# Mutating a minibinder against a Morganellaceae DUF2622 domain-containing protein

Target, a DUF2622 domain-containing protein from Morganellaceae: MARCTVRVELPNADYDDYQNLHERMSHNGFHKYIKSNDGIWYSLPNAEYNYDGNLDLEGVFQSAINVAKSVRVNAKVLVTESAGRLWYNLDKI

Starting minibinder: NQSSSGSSGGRQRRKRRKLAALDRILRGLNAMFRRAIKAKDPEQMDISHEQINDVADRRAQVAALQ

This is the structural model for those sequences.
Amino acid sequence: MARCTVRVELPNADYDDYQNLHERMSHNGFHKYIKSNDGIWYSLPNAEYNYDGNLDLEGVFQSAINVAKSVRVNAKVLVTESAGRLWYNLDKI
Amino acid sequence: NQSSSGSSGGRQRRKRRKLAALDRILRGLNAMFRRAIKAKDPEQMDISHEQINDVADRRAQVAALQ
Repeated sequence: MARCTVRVELPNADYDDYQNLHERMSHNGFHKYIKSNDGIWYSLPNAEYNYDGNLDLEGVFQSAINVAKSVRVNAKVLVTESAGRLWYNLDKI
Repeated sequence: NQSSSGSSGGRQRRKRRKLAALDRILRGLNAMFRRAIKAKDPEQMDISHEQINDVADRRAQVAALQ
């Protein structure tokens, strides 16, 4: 099971492009929310997505780039497989 | 290769049908997840999040089929 953070930037994109990205990312298991060990959900910063699933890093990468490119062909994508994730001042759900 | 278009047409129809079915399920599950967020219901968020990940992984496998 992999825990990954995905960062996406859409060059020259408008608000509607990012809304479309958010919808398509969520549809494919990439959510702008992350759960703490205490079971509390938090909202991630803009351009950040969480993946908690059964794909390995390469699988997560291929899925994420396919989704991002469907919105903007020149999307910039970084996928990091996490050894740990810590945060400060994210909004609780 | 034009001679493969007939055979790949059948596979593409089956693939499209499978993806469409999974997408219907995912739309419903994501609606449940959004409702759980609005209701601040962490148990329902956990349930729907897990189900989304399972179905999305299946969708990725189907999408990769030749």

All structures and binding effects described here are inferred by computation rather than observed in experiments.

## Round 1: D23L/N53A/A56P

In the starting design, binder D23 hydrogen-bonds to target H27, N53 to the backbone of target D52, and A56 rests against target N28. Checked in silico, D23L/N53A/A56P looks like a major downgrade, so the start remains the running best. The variant cannot be placed reliably on the target. Lost polar groups or a proline distorting the second helix could be responsible.

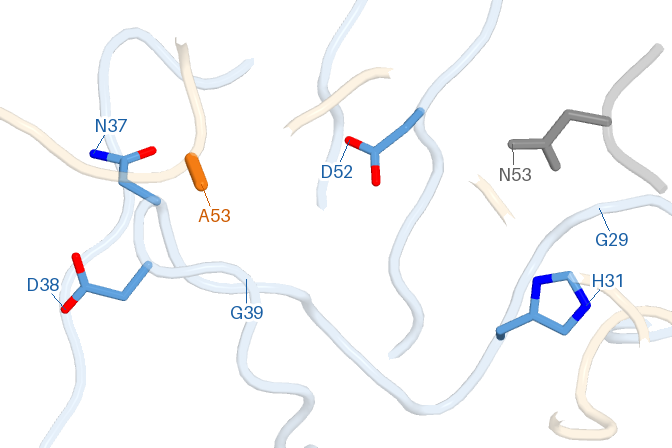
N53A, overlaid on the earlier pose near target G29, H31 and D52, with the old side chain gray, the new one orange and target residues blue. The close-ups each come from a single predicted structure, whose polar contacts are dashed; only those that persist from model to model count as bonds in the text.

## Round 2: R27E/N30H/M45H

Binder R27 grazes target H27, N30 lies against target S26, and M45 contacts target W41 and I93. When binding is examined for R27E/N30H/M45H, the predicted result is a loss relative to the running best. No dependable binding mode emerges. Histidine may suit the hydrophobic W41/I93 surface less well than methionine, though its effect is not isolated.

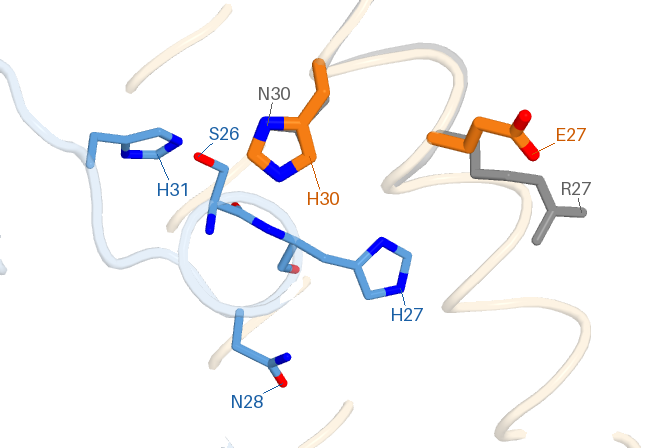
N30H and R27E, overlaid on the earlier pose near target S26, H27 and H31.

## Round 3: R27W/K40R/D54I

Binder R27 and D54 only brush target H27 and N54, respectively, while K40, in the loop between the helices, meets target I93. The computed outcome of R27W/K40R/D54I is a loss of binding. The variant's position on the target is uncertain, and the modest original contacts do not explain the decline.

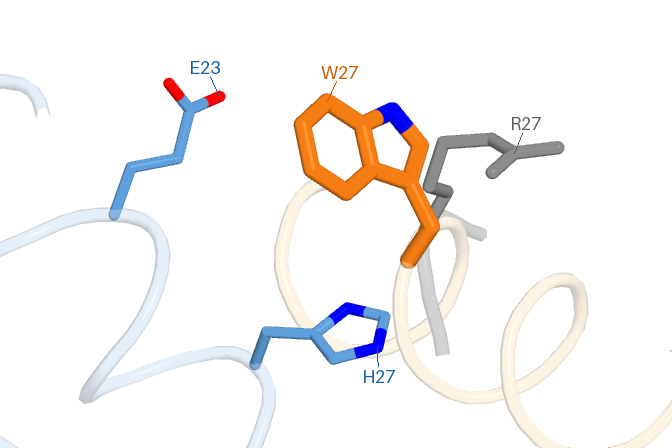
R27W beside target E23 and H27.

## Round 4: L26N/M45W/D57S

Binder L26 leans on target H27, M45 covers target W41 and I93, and D57 hydrogen-bonds to target Y51 and the N54 backbone. Set against the running best, L26N/M45W/D57S is a weaker predicted binder, with no well-defined placement. Asparagine offers less nonpolar surface, tryptophan may be too bulky, and serine may fall short of the aspartate's partners.

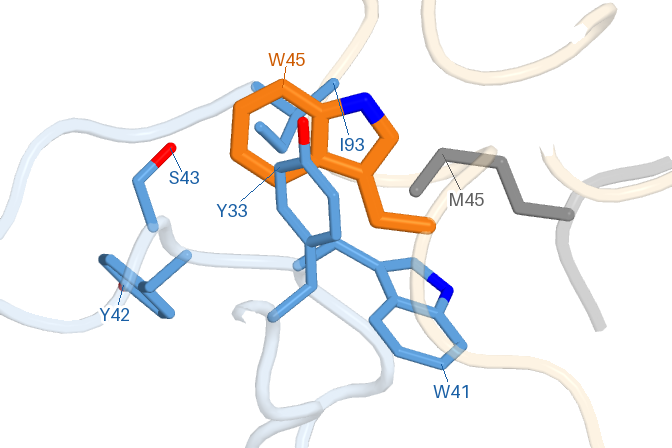
M45W, overlaid on the earlier pose near target Y33, W41 and I93.

## Round 5: F33Q/D46E/R59D

Binder F33 sits against target H31 and Y33. Binder D46 forms a salt bridge with target K35 and a hydrogen bond to W41, while R59 skims target H27 and N28. Checked in silico, F33Q/D46E/R59D looks like a steep downgrade. The modelled complex is unreliable. Removing an aromatic ring is one plausible cause, but the longer acid and the charge reversal may also contribute.

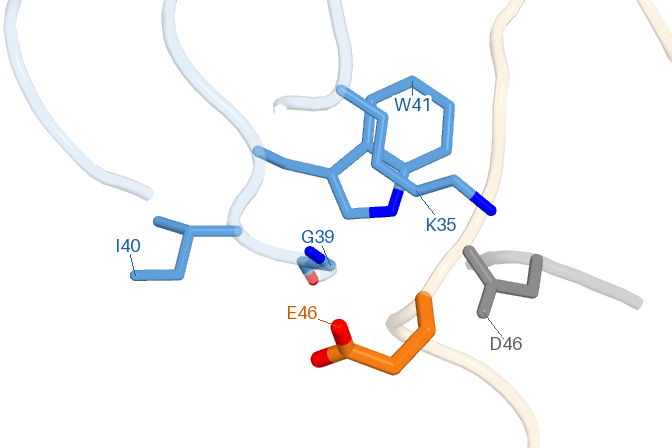
D46E, overlaid on the earlier pose near target K35 and W41.

## Round 6: F33K

This mutation alone replaces the binder ring that contacts target H31 and Y33. Binding is examined for F33K, and the prediction is a loss relative to the running best. No convincing bound arrangement is found. The target's rings probably favor a flat, nonpolar partner, which neither lysine nor the glutamine of round 5 supplies.

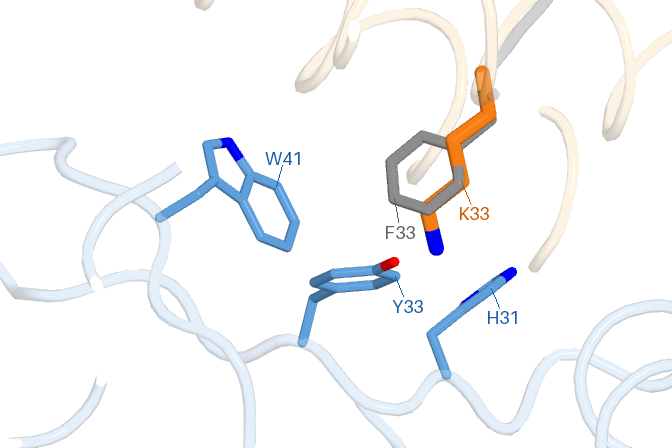
F33K, overlaid on the earlier pose near target H31, Y33 and W41.

## Round 7: D46S

Binder D46 pairs with the charge of target K35 and hydrogen-bonds to target W41. The predicted outcome of D46S is a gain in binding, and the variant becomes the running best.

S46 gives up the salt bridge and the W41 bond but hydrogen-bonds to K35. The backbone of binder P42 now bonds to W41, and binder H49 gains hydrogen bonds to target H31 and D52, while binder N30 stops resting on target S26. A small, neutral side chain may let the second helix seat better, and it costs less to shield from water than a carboxylate.

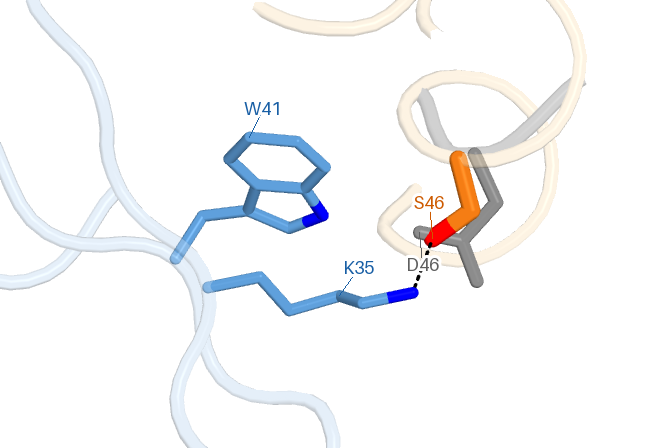
D46S beside target K35 and W41.

## Round 8: R34Y/H49Y/D54A

Binder R34 and D54 have no lasting target contact in the running best. Binder H49 hydrogen-bonds to target H31 and D52 and lies against W41. The R34Y/H49Y/D54A variant, set against the running best, is a stronger predicted binder, and all three mutations are carried forward.

Y34 hydrogen-bonds to target S26, while A54 stays clear of the target. Y49 contacts target H31, W41 and D52 and hydrogen-bonds to N50 and D52. The hydrogen bond from binder N30 to target H31 disappears, and one from binder N53 appears. Either tyrosine could help by combining a broad ring with a far-reaching hydroxyl, but this round cannot divide the credit.

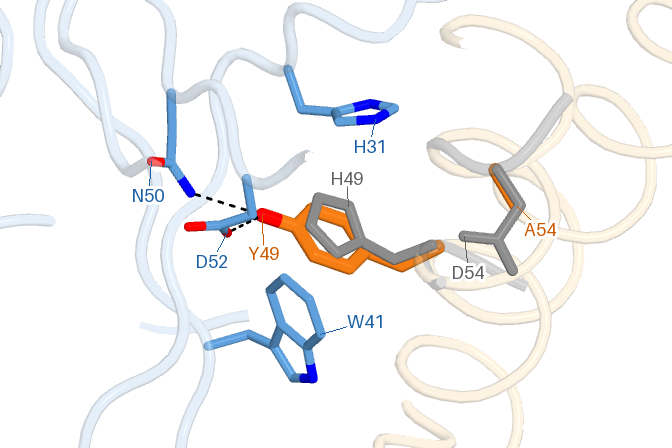
H49Y and D54A with target H31, W41, N50 and D52.

## Round 9: G9S/S48P/Q61E

Binder G9 and S48 make no persistent target contact, and Q61 only grazes target L55. Checked in silico, G9S/S48P/Q61E looks like an upgrade and becomes the running best. S9 and P48 remain off the interface, and E61 touches L55 just as lightly. The contacts do not explain the gain, and proline within a helix is usually unfavorable.

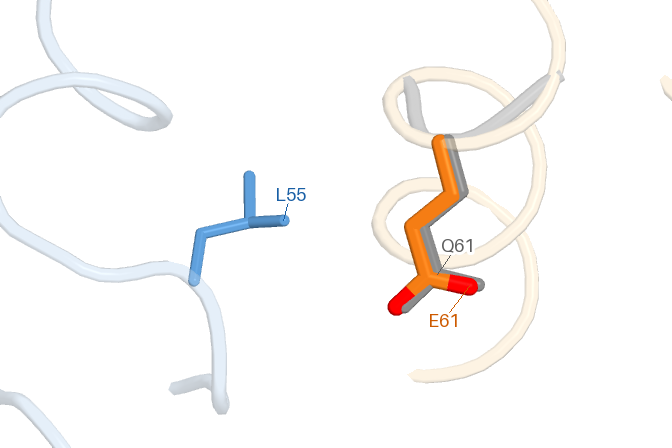
Q61E beside target L55.

## Round 10: Y49H

This mutation restores the original histidine where binder Y49 contacts target H31 and W41 and hydrogen-bonds to N50 and D52. When binding is examined for Y49H, the computed result is a large loss, so tyrosine stays.

H49 still meets H31 and W41, but the bonds to N50 and D52 are gone. Histidine could reach D52 in round 7, yet in this background the longer tyrosine appears necessary to connect the aromatic patch with those polar residues.

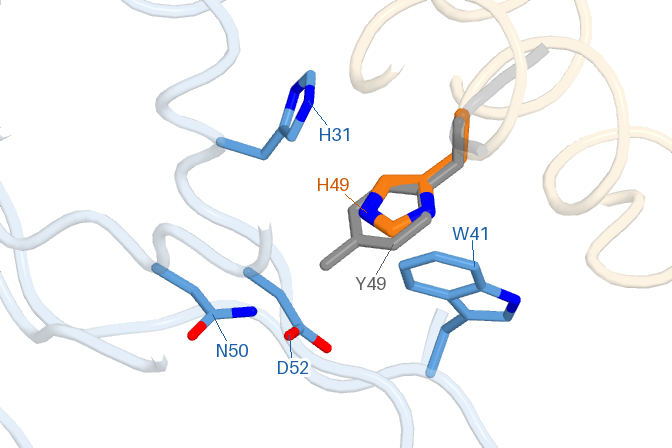
Y49H with target H31, W41, N50 and D52.

## Round 11: F33H/M45I/A60M

Binder F33 contacts target H31 and Y33, M45 contacts target W41 and I93, and A60 rests on target L55. The predicted outcome of F33H/M45I/A60M is a severe loss of binding, and the variant has no trustworthy placement. A more polar ring at 33, a shorter branched chain at 45 or extra bulk at 60 could each disturb the fit.

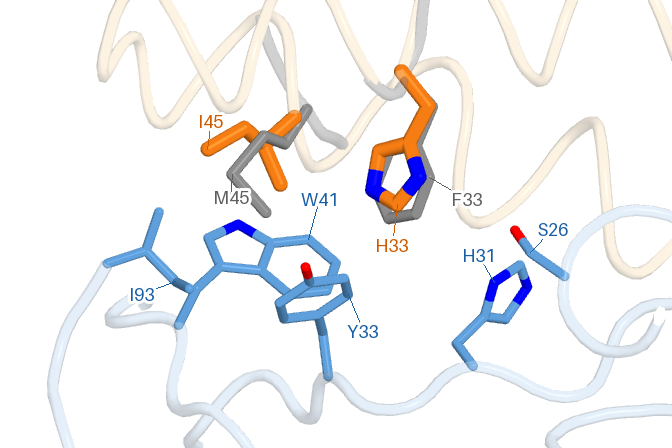
F33H and M45I, overlaid on the earlier pose near target H31, Y33, W41 and I93.

## Round 12: D23G/R27E/N53A

Binder D23 hydrogen-bonds to target H27, which R27 only brushes, and N53 hydrogen-bonds to target H31. Set against the running best, D23G/R27E/N53A is predicted to bind much more weakly.

G23 loses touch with the target, and A53 only skims target G29, D52 and G53. E27 takes up a hydrogen bond to H27, and binder N30 replaces L26 against that ring. Binder D57 gains contact with target L55, and R59 bonds to target N28. These new contacts apparently fail to compensate for the lost ones. Round 1 also removed D23 and N53 together, so their separate contributions remain unknown.

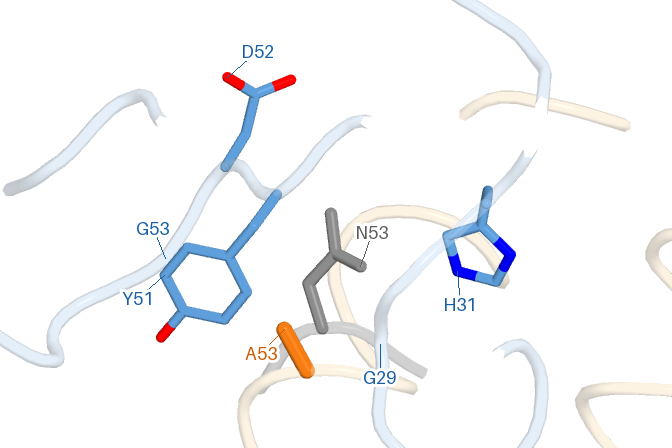
N53A near target G29, H31, D52 and G53.

## Round 13: I37F/K40L/D57Q

Binder I37 lies against target Y33, K40 grazes target I93, and D57 hydrogen-bonds to target Y51 and the N54 backbone. Checked in silico, I37F/K40L/D57Q looks like a substantial downgrade, with the binding mode unresolved. Phenylalanine may crowd Y33, or the longer, neutral glutamine may fail to reproduce the aspartate's bonds.

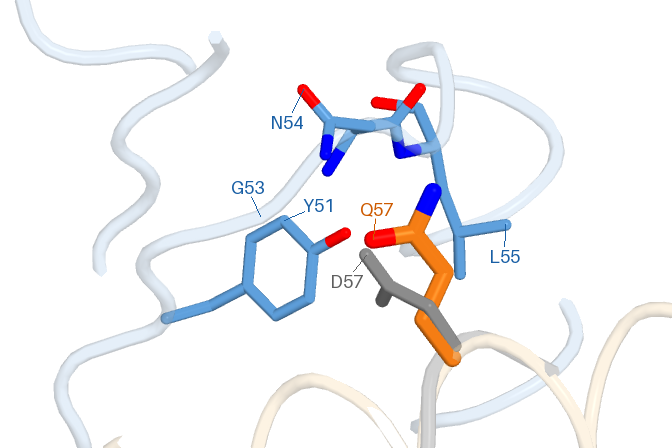
D57Q, overlaid on the earlier pose near target Y51, N54 and L55.

## Round 14: N30P/Y49N/D57T

Binder N30 hydrogen-bonds to target S26, Y49 spans target H31, W41, N50 and D52, and D57 bonds to target Y51 and N54. Binding is examined for N30P/Y49N/D57T, and the modelled result falls far below the running best. The variant cannot be positioned with confidence. Losing Y49 may be enough, given round 10, although proline may also bend the first helix and threonine lacks the carboxylate at 57.

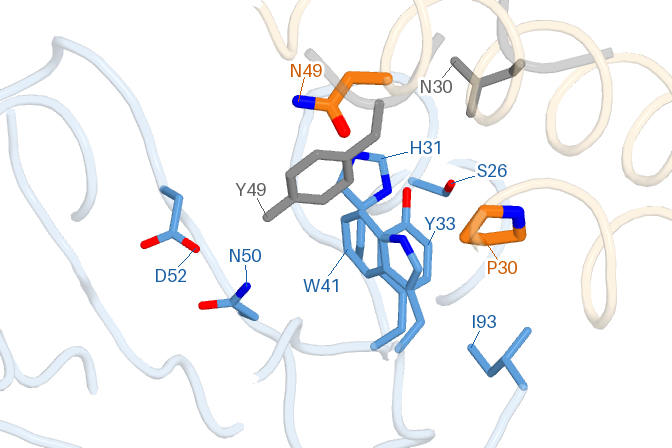
Y49N and N30P with target S26, H31, W41, N50 and D52.

## Round 15: P42V/A56H/R59L

Binder P42 lightly touches target G39 and W41, A56 sits against target N28, and R59 brushes target H27 and N28. The computed outcome of P42V/A56H/R59L is a large loss of binding. No reliable complex results. Histidine may not fit where alanine approaches N28, or removing proline may alter the start of the second helix.

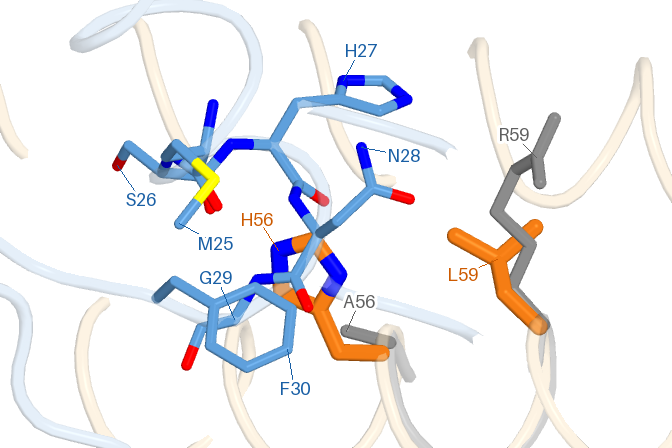
A56H and R59L, overlaid on the earlier pose near target H27, N28 and G29.

## Round 16: L26F

Binder L26, on the first helix, rests against target H27. The L26F variant, set against the running best, is a far weaker predicted binder, and its placement is uncertain. Phenylalanine is also hydrophobic, so its larger, rigid shape is the likely problem. With the asparagine variant of round 4 also faring poorly, this site seems to suit a medium-sized aliphatic chain.

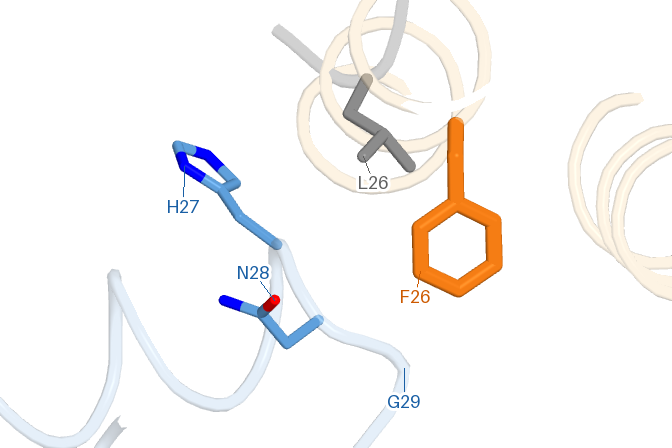
L26F beside target H27, N28 and G29.

## Round 17: I37R/S46A/N53T

Binder I37 contacts target Y33, S46 hydrogen-bonds to target K35, and N53 hydrogen-bonds to target H31. Checked in silico, I37R/S46A/N53T looks like a sharp downgrade, and no credible binding mode is obtained. Arginine brings charge to a nonpolar contact, alanine cannot make the serine's bond, and threonine may not reach H31. Any of these could contribute.

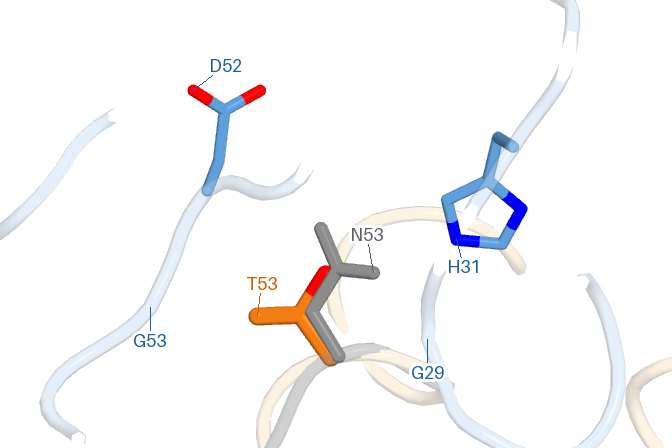
N53T, overlaid on the earlier pose near target G29, H31 and D52.

## Overall best design

The best design comes from round 9 and carries G9S/R34Y/D46S/S48P/H49Y/D54A/Q61E. It is predicted to bind far better than the start, and its interface is modelled with confidence.

Final sequence: NQSSSGSSSGRQRRKRRKLAALDRILRGLNAMFYRAIKAKDPEQMSIPYEQINAVADRRAEVAALQ

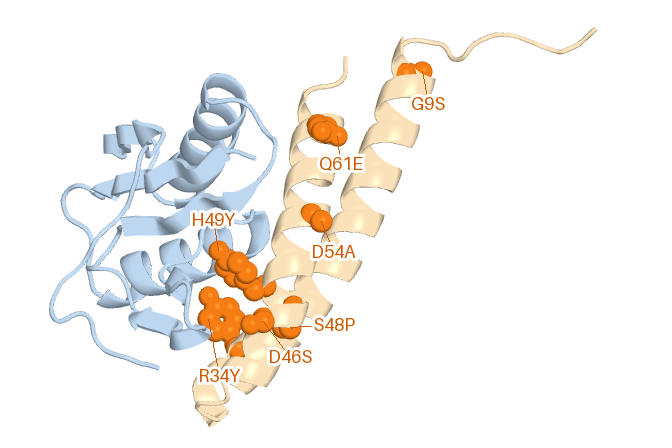
The final complex, with the target pale blue, the binder pale orange and side chains that differ from the start as orange spheres.

## What the target favors

The predictions favor a binder that covers target H31, Y33, W41 and I93 with aromatic and aliphatic side chains, bordered by well-placed hydrogen bonds. Single mutations give the firmest support. They favor tyrosine at binder position 49, reaching from target H31 and W41 to N50 and D52, and phenylalanine at 33, against target H31 and Y33. They also favor leucine at 26, against target H27, and serine over aspartate at 46, facing target K35.

Other preferences rest on combined mutations or modelled contacts alone. Binder I37, M45 and I52 supply nonpolar surface to target Y33, W41/I93 and H31, respectively, and the small A56 and A60 fit against target N28 and L55. Binder D23 bonds to target H27, N30 and Y34 engage target S26, N53 bonds to target H31, and D57 bonds to target Y51 and the N54 backbone.

The predictions argue against lysine at binder position 33, phenylalanine at 26, and a side chain shorter than tyrosine at 49. They also discourage keeping an acid at 46 merely for its salt bridge. More tentatively, they disfavor replacing M45, enlarging A56 or A60, and removing the polar side chains of D23, N53 or D57.